Designing a minibinder against a DUF1871 family protein

A phenylalanine on a surface loop was the most distinctive residue of this site on the target, a DUF1871 family protein from Clostridiaceae. The binder was an 88-residue miniprotein that presented a beta sheet to that loop and the helices nearby. All structures and outcomes here were computed, so "better" and "worse" refer to predictions and never to measured affinity.

Target sequence: MREILDFNTVKKHIDEWDPIDLLAFCPNDEYDGESRMIVDSFHKENDLGKLIYNIFRESFGESTFRKSLEECNQVAQKIMKSIKDLKYKIR

Starting binder: QKIIYKKEIIKKSDDGKQSIRLTFAIYKDKEGNTWVIFRVRRYIKKGNSNYYSRSLILRIKIDDDDDLDALFEEFLKFAEEYEEELEQ

This is the structural model for those sequences.
């Protein structure tokens, strides 16, 4: 697998999080751009929570994206747990 | 949340590499308040993926005195401006 993060796993957690509160109004693929950027930009040496934080701030701006770095860290932890659990199920 | 009205407009550049998606929606929250949401997002295509370069999200709480027709006309004016931007 060339990607460290599974896109569908990232998408599941980003969509459940719905940080701009858009998914009631917008198509199910609304955040797919951000989820793809997260997957494409992540490597073992960077901080996933800070990466999520920076991507959403860039996409939506500070006035619209109001979630804290700590909340992004919590989302990152959920993603990493799901990735780890997926690896155990395969094994 | 309960959506009362929704209108979406999608505008694409002539070369297909850019698009703008605009949404105007009226909804009620769980507490019965009525809101209008304006959403404008610009897509820039890079390979097989779409990327966002500009986003405007506005939520306006409205009451019985607010002029919904005026708000909808502002949305249409906004969509026209973005159509002109894509044509440049």
């Amino acid at each position: 697998m060339r990607e460290i993060l599974d896109f569908n796993t990232v998408k599941k957690h980003i969509d459940e999080w719905d940080p701009i509160d858009l998914l009631a109004f917008c198509p199910n693929d609304e955040y797919d751009g951000e989820s793809r950027m997260i997957v494409d930009s992540f490597h073992k040496e960077n901080d996933l929570g800070k990466l999520i934080y920076n991507i959403f701030r860039e996409s939506f701006g500070e006035s619209t994206f109001r979630k804290s770095l700590e909340e992004c860290n919590q989302v990152a932890q959920k993603i990493m747990k799901s990735i780890k659990d997926l690896k155990y199920k395969i094994r | 949340q309960k959506i009362i009205y929704k209108k979406e407009i999608i505008k694409k550049s002539d070369d297909g590499k850019q698009s703008i998606r605009l949404t105007f929606a009226i909804y009620k929250d769980k507490e019965g308040n009525t809101w209008v949401i304006f959403r404008v997002r610009r897509y820039i295509k890079k390979g097989n993926s779409n990327y966002y370069s500009r986003s405007l999200i506005l939520r306006i709480k409205i009451d019985d005195d607010d002029d919904l027709d005026a708000l909808f006309e502002e949305f249409l004016k906004f969509a026209e401006e973005y159509e002109e931007e894509l044509e440049q």

The phenylalanine, target F25, initially met binder I3, K6, Y27 and I37. Binder arginines faced the target's acidic D29, E30 and E34, while the fourth strand ran past a hydrophobic patch formed by target I20, L22, F60 and T64. Each mutant was built on the best design so far, which I call the template. Replacements always refer to the binder.

The first mutant combined K2E and S49H. K2 had no lasting contact with the target, and S49 only grazed target R36. The pair was predicted to improve binding and became the template. E2 stayed off the interface, but H49 rested against R36, and binder K6 gained side-chain contact with target F25. An imidazole offers an arginine more surface than serine does, which may have helped, although neither replacement was tested alone.

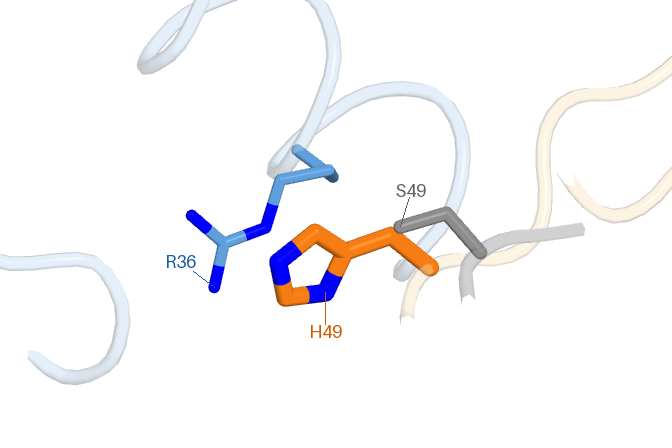
S49H beside target R36, with the old side chain in gray, the new one in orange and target residues in blue. Throughout, dashed lines are the polar contacts of just the one model drawn; the text counts only contacts that most of the models share.

Y27I came with R59M. Y27 lay against target F25, and R59 hydrogen bonded to the backbone of target I20 and D21. The result was a large predicted loss, and the complex could not be modelled reliably. Methionine cannot replace arginine's hydrogen bonds and isoleucine has no aromatic ring, so either could have been responsible.

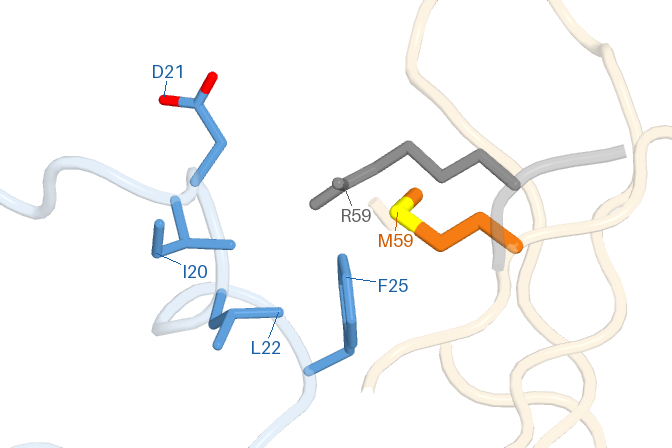
R59M with target I20, D21, L22 and F25.

Next, Y43A and I57A shortened two side chains. Y43 donated a hydrogen bond to the backbone of target E30, while I57 sat among target I20, L22, F60 and T64. Together they were predicted to impair binding severely, leaving no trustworthy bound structure. Alanine probably left the hydrophobic patch underfilled, but the missing tyrosine hydroxyl could also have mattered.

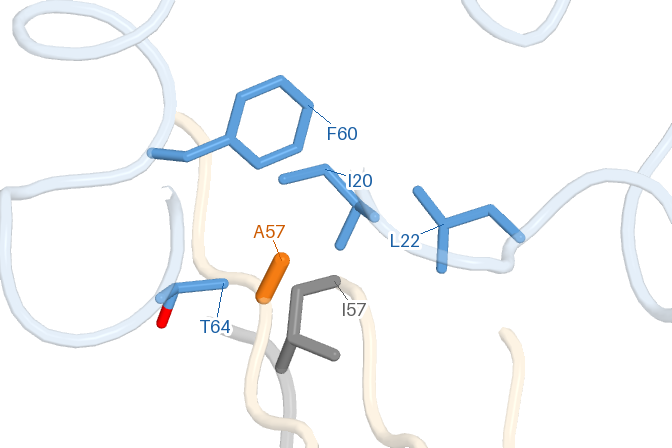
I57A with target I20, L22, F60 and T64.

R39V replaced an arginine that leaned on target C26 and formed a salt bridge with target E30. This was a predicted loss. V39 touched target L22 and C26, and binder T23 also reached C26, but the salt bridge was gone. Extra nonpolar contact apparently did not make up for the positive charge beside E30.

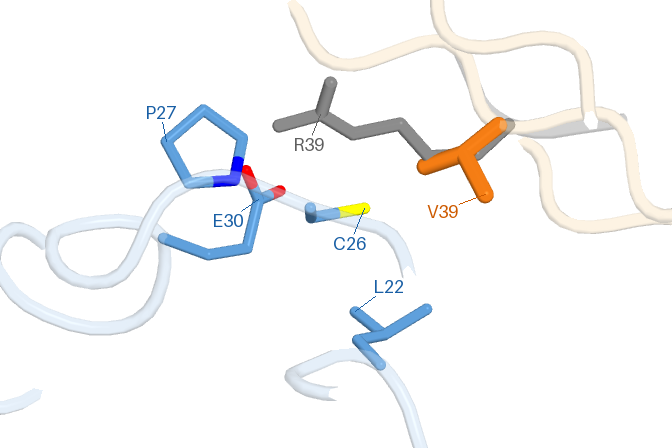
R39V with target L22, C26, P27 and E30.

Y52P changed a fourth-strand tyrosine that, in this template, contacted target M37 and S59. It brought a predicted gain and was carried forward. P52 nestled against target G33 and M37. Glycine leaves a shallow spot on a helix, which a compact ring may fit better than a long aromatic side chain. Proline's restricted backbone might also have helped.

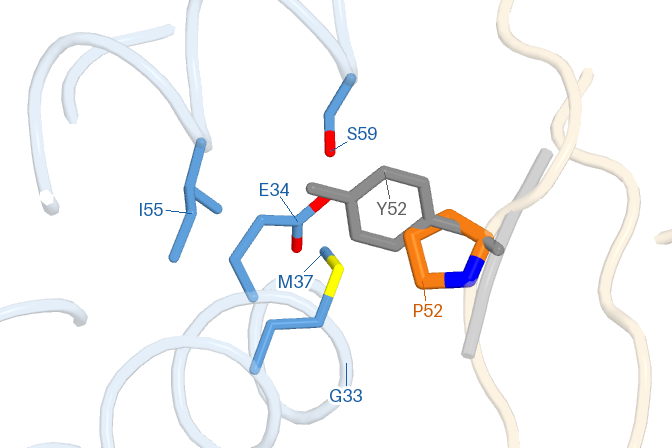
Y52P with target G33, E34, M37, I55 and S59.

I37L and N50W followed. I37 touched target F25, and N50 brushed target G33. Binding was predicted to improve, so both joined the template. L37 reached target L22 as well as F25, whereas W50, for all its size, still only skimmed G33. Leucine branches farther from the backbone than isoleucine, which plausibly let it span both hydrophobic residues, though its share of the gain was not isolated.

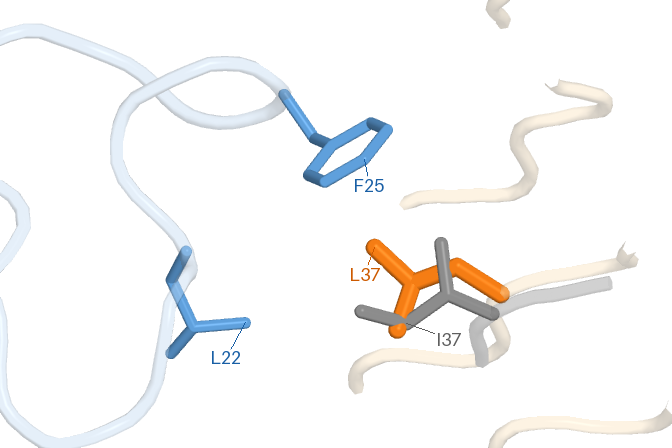
I37L with target L22 and F25.

K6A was paired with R39N. K6 lay along target F25 and hydrogen bonded to its backbone, and R39 held target C26 and E30. A large predicted loss followed. A6 lost touch with the target, while N39 kept just a neutral hydrogen bond to E30. Binder R21 picked up a salt bridge to E30, and binder I57 slipped off target I20. The damage could have come from weakening the hold on the loop, on the glutamate, or both.

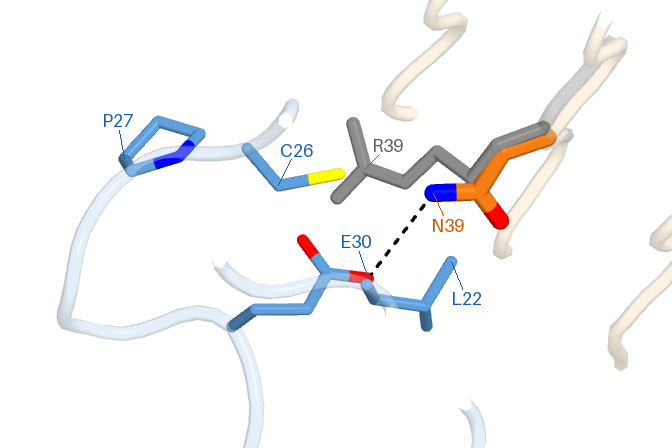
R39N with target L22, C26, P27 and E30.

Another mutant carried Q1M and N33D. Q1 touched target F25, while N33 had no persistent partner on the target. Predicted binding was essentially unchanged, and the template stayed. M1 met F25 as glutamine had, and D33 remained uninvolved. A more hydrophobic chain end seemed to add little here.

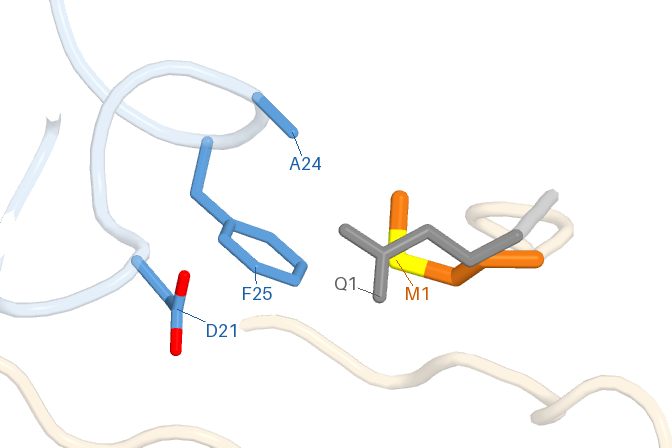
Q1M with target D21, A24 and F25.

K6R and E84A altered the lysine that held target F25 and a helix glutamate outside the interface. The prediction hardly moved, and neither was kept. R6 reproduced both the packing and the backbone hydrogen bond, as one might expect of another long, positively charged donor. A84 made no contact.

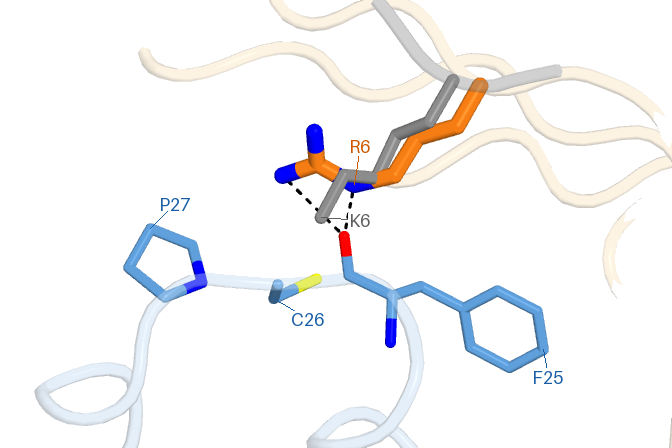
K6R with target F25, C26 and P27.

I10T went in with W50L. I10 did not engage the target, and W50 had only a glancing contact with target G33. There was no appreciable predicted change, so the template stood. T10 stayed clear and L50 grazed the same glycine. Tryptophan thus looked dispensable, hinting that I37L had mattered more in the earlier pair.

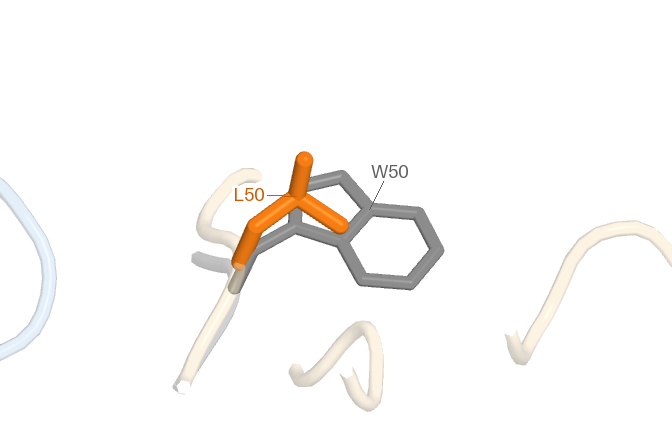
W50L, with no target residue close enough to be drawn.

I3W and R39Y introduced aromatics where I3 met target F25 and R39 met target C26 and E30. They were predicted to impair binding greatly. Yet W3 touched F25 and hydrogen bonded to its backbone, and Y39 contacted target L22, C26, E30 and F60, with a hydrogen bond to E30. Meanwhile binder K6 let go of F25, and binder R21 switched from target D29 to E30. The new contacts probably came at the expense of better ones, including the salt bridge from position 39.

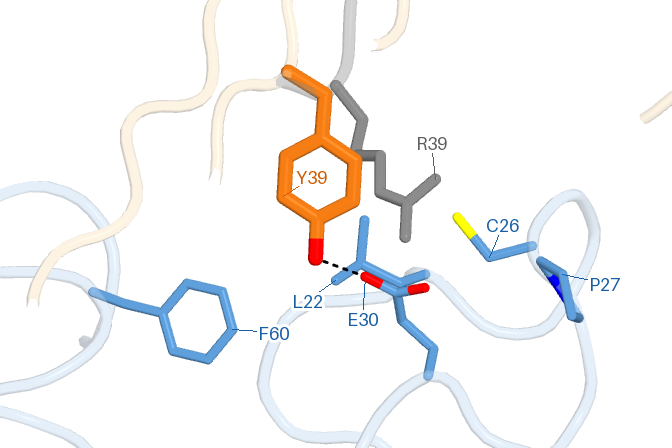
R39Y with target L22, C26, P27, E30 and F60.

I3L and I57T changed the isoleucines facing, respectively, target F25 and the patch around target L22 and F60. The predicted loss was large, with no dependable placement of the binder. Threonine puts a hydroxyl into largely nonpolar surroundings, making it the likelier culprit, but I3L could not be cleared.

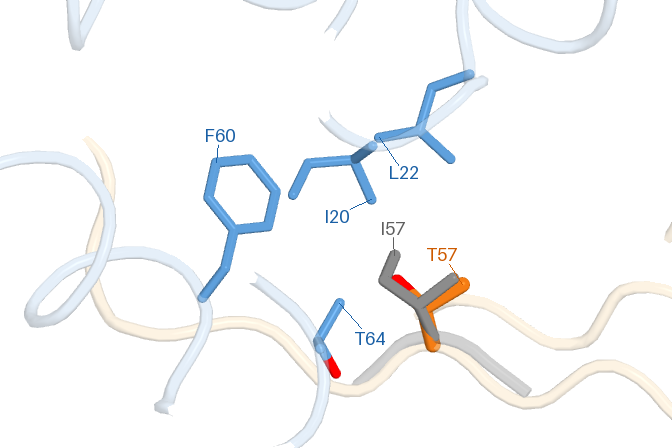
I57T with target I20, L22, F60 and T64.

S55T added a methyl group to a serine that hydrogen bonded to the backbone of target S59 and touched target F60. It was predicted to leave binding about the same and was not adopted. T55 kept both interactions, consistent with a small hydroxyl side chain sufficing here, although binder I57 lost contact with target I20.

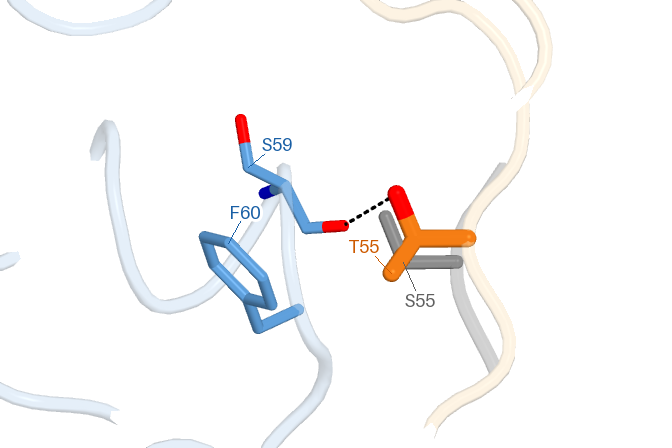
S55T with target S59 and F60.

R21L and R39M replaced the arginines paired with target D29 and E30, respectively. This gave a large predicted loss. L21 merely brushed E30, and M39 lay against target L22 and C26. Binder K6 and A25 also lost packing against target F25, and binder L37 left L22. Methionine has much of arginine's reach but none of its charge, so the acidic surface was probably left short of partners.

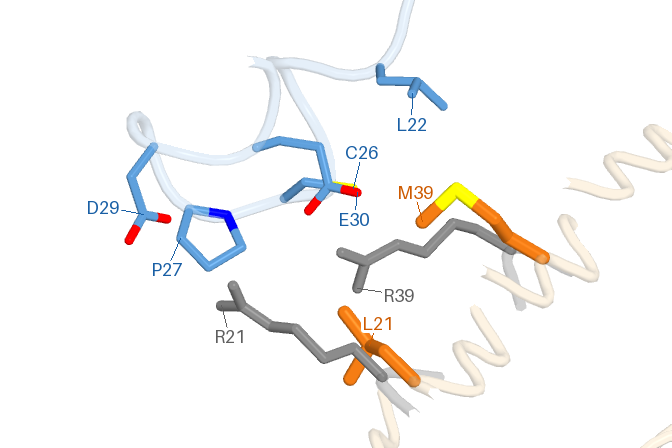
R39M and R21L with target L22, C26, P27, D29 and E30.

K6Q and I57L were tried together, at the lysine holding target F25 and the isoleucine in the hydrophobic patch. Predicted binding fell sharply. Q6 preserved the lysine's contacts, but L57 retained only target L22 and T64, losing I20 and F60. That suggested a shape mismatch at position 57, although the lost charge at position 6 might have contributed.

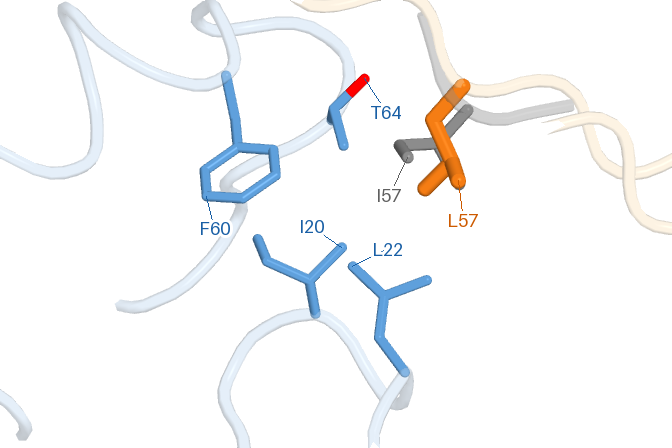
I57L with target I20, L22, F60 and T64.

S55T then returned alongside I57V. S55 contacted target S59 and F60, and I57 spanned target I20, L22, F60 and T64. The outcome was neutral in the prediction, and the template was retained. Both new residues kept all those contacts. Valine shares isoleucine's beta branching and nonpolar character, a combination that alanine, leucine and threonine each lack, which may explain why it was tolerated.

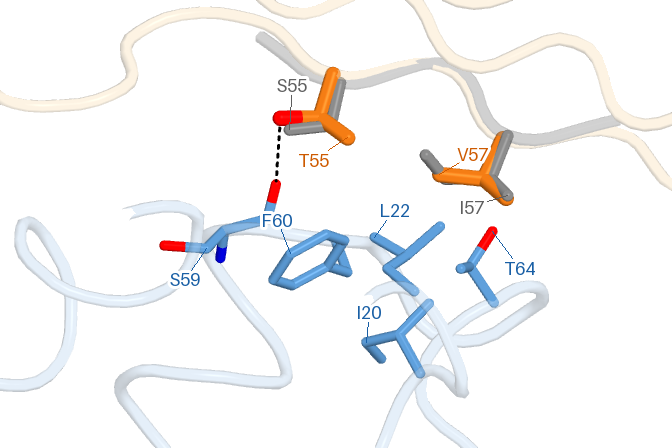
I57V and S55T with target I20, L22, S59, F60 and T64.

R41I was combined with H49D. R41 formed salt bridges with target E30 and E34, hydrogen bonded to the E30 backbone and touched target F60, while H49 rested on target R36. The pair was predicted to impair binding heavily, and no convincing complex emerged. Isoleucine could supply none of R41's polar interactions, a likely cause, though H49D was not tested separately.

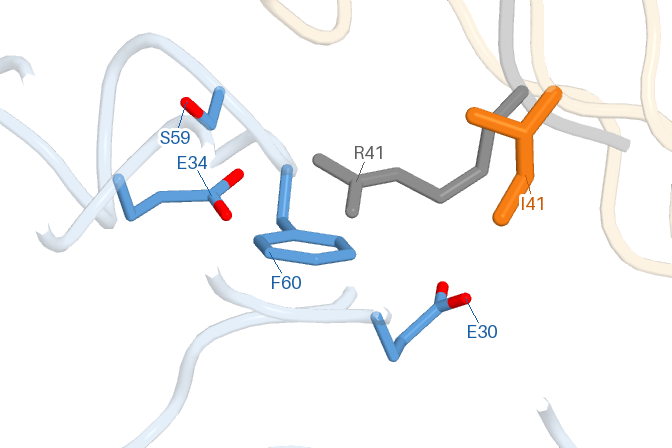
R41I with target E30, E34, S59 and F60, with the mutant laid onto the template's pose.

D63N removed a charge from a binder loop that made no sustained contact with the target. Predicted binding stayed level, and so the template remained. N63 was equally uninvolved, as its position would suggest.

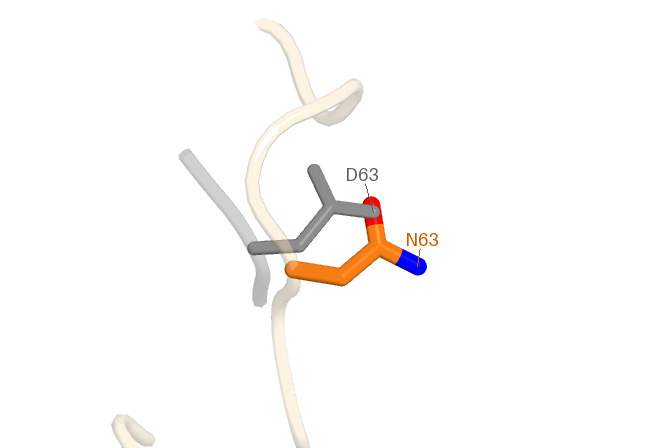
D63N, with no target residue close enough to be drawn.

K6F and R41V put hydrophobic residues in place of the lysine at target F25 and the arginine bridging target E30 and E34. A large predicted loss resulted, and the binding mode could not be established. Neither new side chain can donate a hydrogen bond or pair with an acid. Both mutants lacking R41 therefore fared badly, though each carried a second replacement.

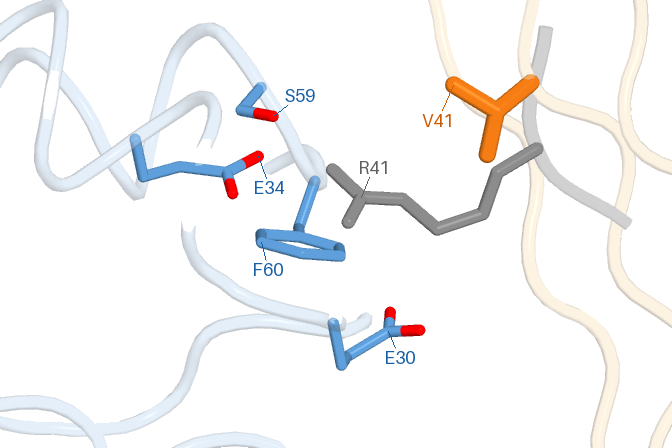
R41V with target E30, E34, S59 and F60.

The best design overall carried K2E, I37L, S49H, N50W and Y52P. It was predicted to bind far better than the start, with a confidently modelled interface.

Final binder: QEIIYKKEIIKKSDDGKQSIRLTFAIYKDKEGNTWVLFRVRRYIKKGNHWYPSRSLILRIKIDDDDDLDALFEEFLKFAEEYEEELEQ

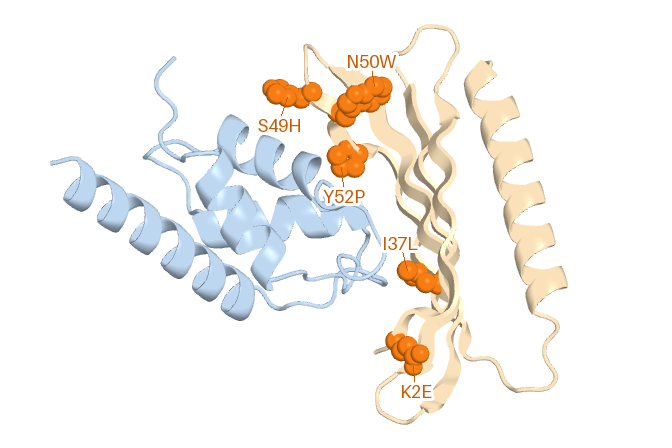
The final complex, with the target in pale blue, the binder in pale orange and the side chains that differ from the start as orange spheres.

The predictions favored a binder that surrounded target F25 with nonpolar surface from I3, A25, Y27 and L37, while donating hydrogen bonds to that loop's backbone from R59 and a lysine or arginine at position 6. They favored positive charge across the acidic stretch, with R21 at target D29, R39 at E30, and R41 between E30 and E34. The evidence was most direct for R39, the only one of these replaced alone.

On the fourth strand, the predictions favored isoleucine or valine at 57 for the hydrophobic patch, serine or threonine at 55 for the target S59 backbone, proline at 52 over target G33 and M37, and, less certainly, histidine at 49 beside target R36. They argued against trading the interface arginines for neutral residues, even ones that made more contacts, and against making position 57 tiny, polar or differently branched.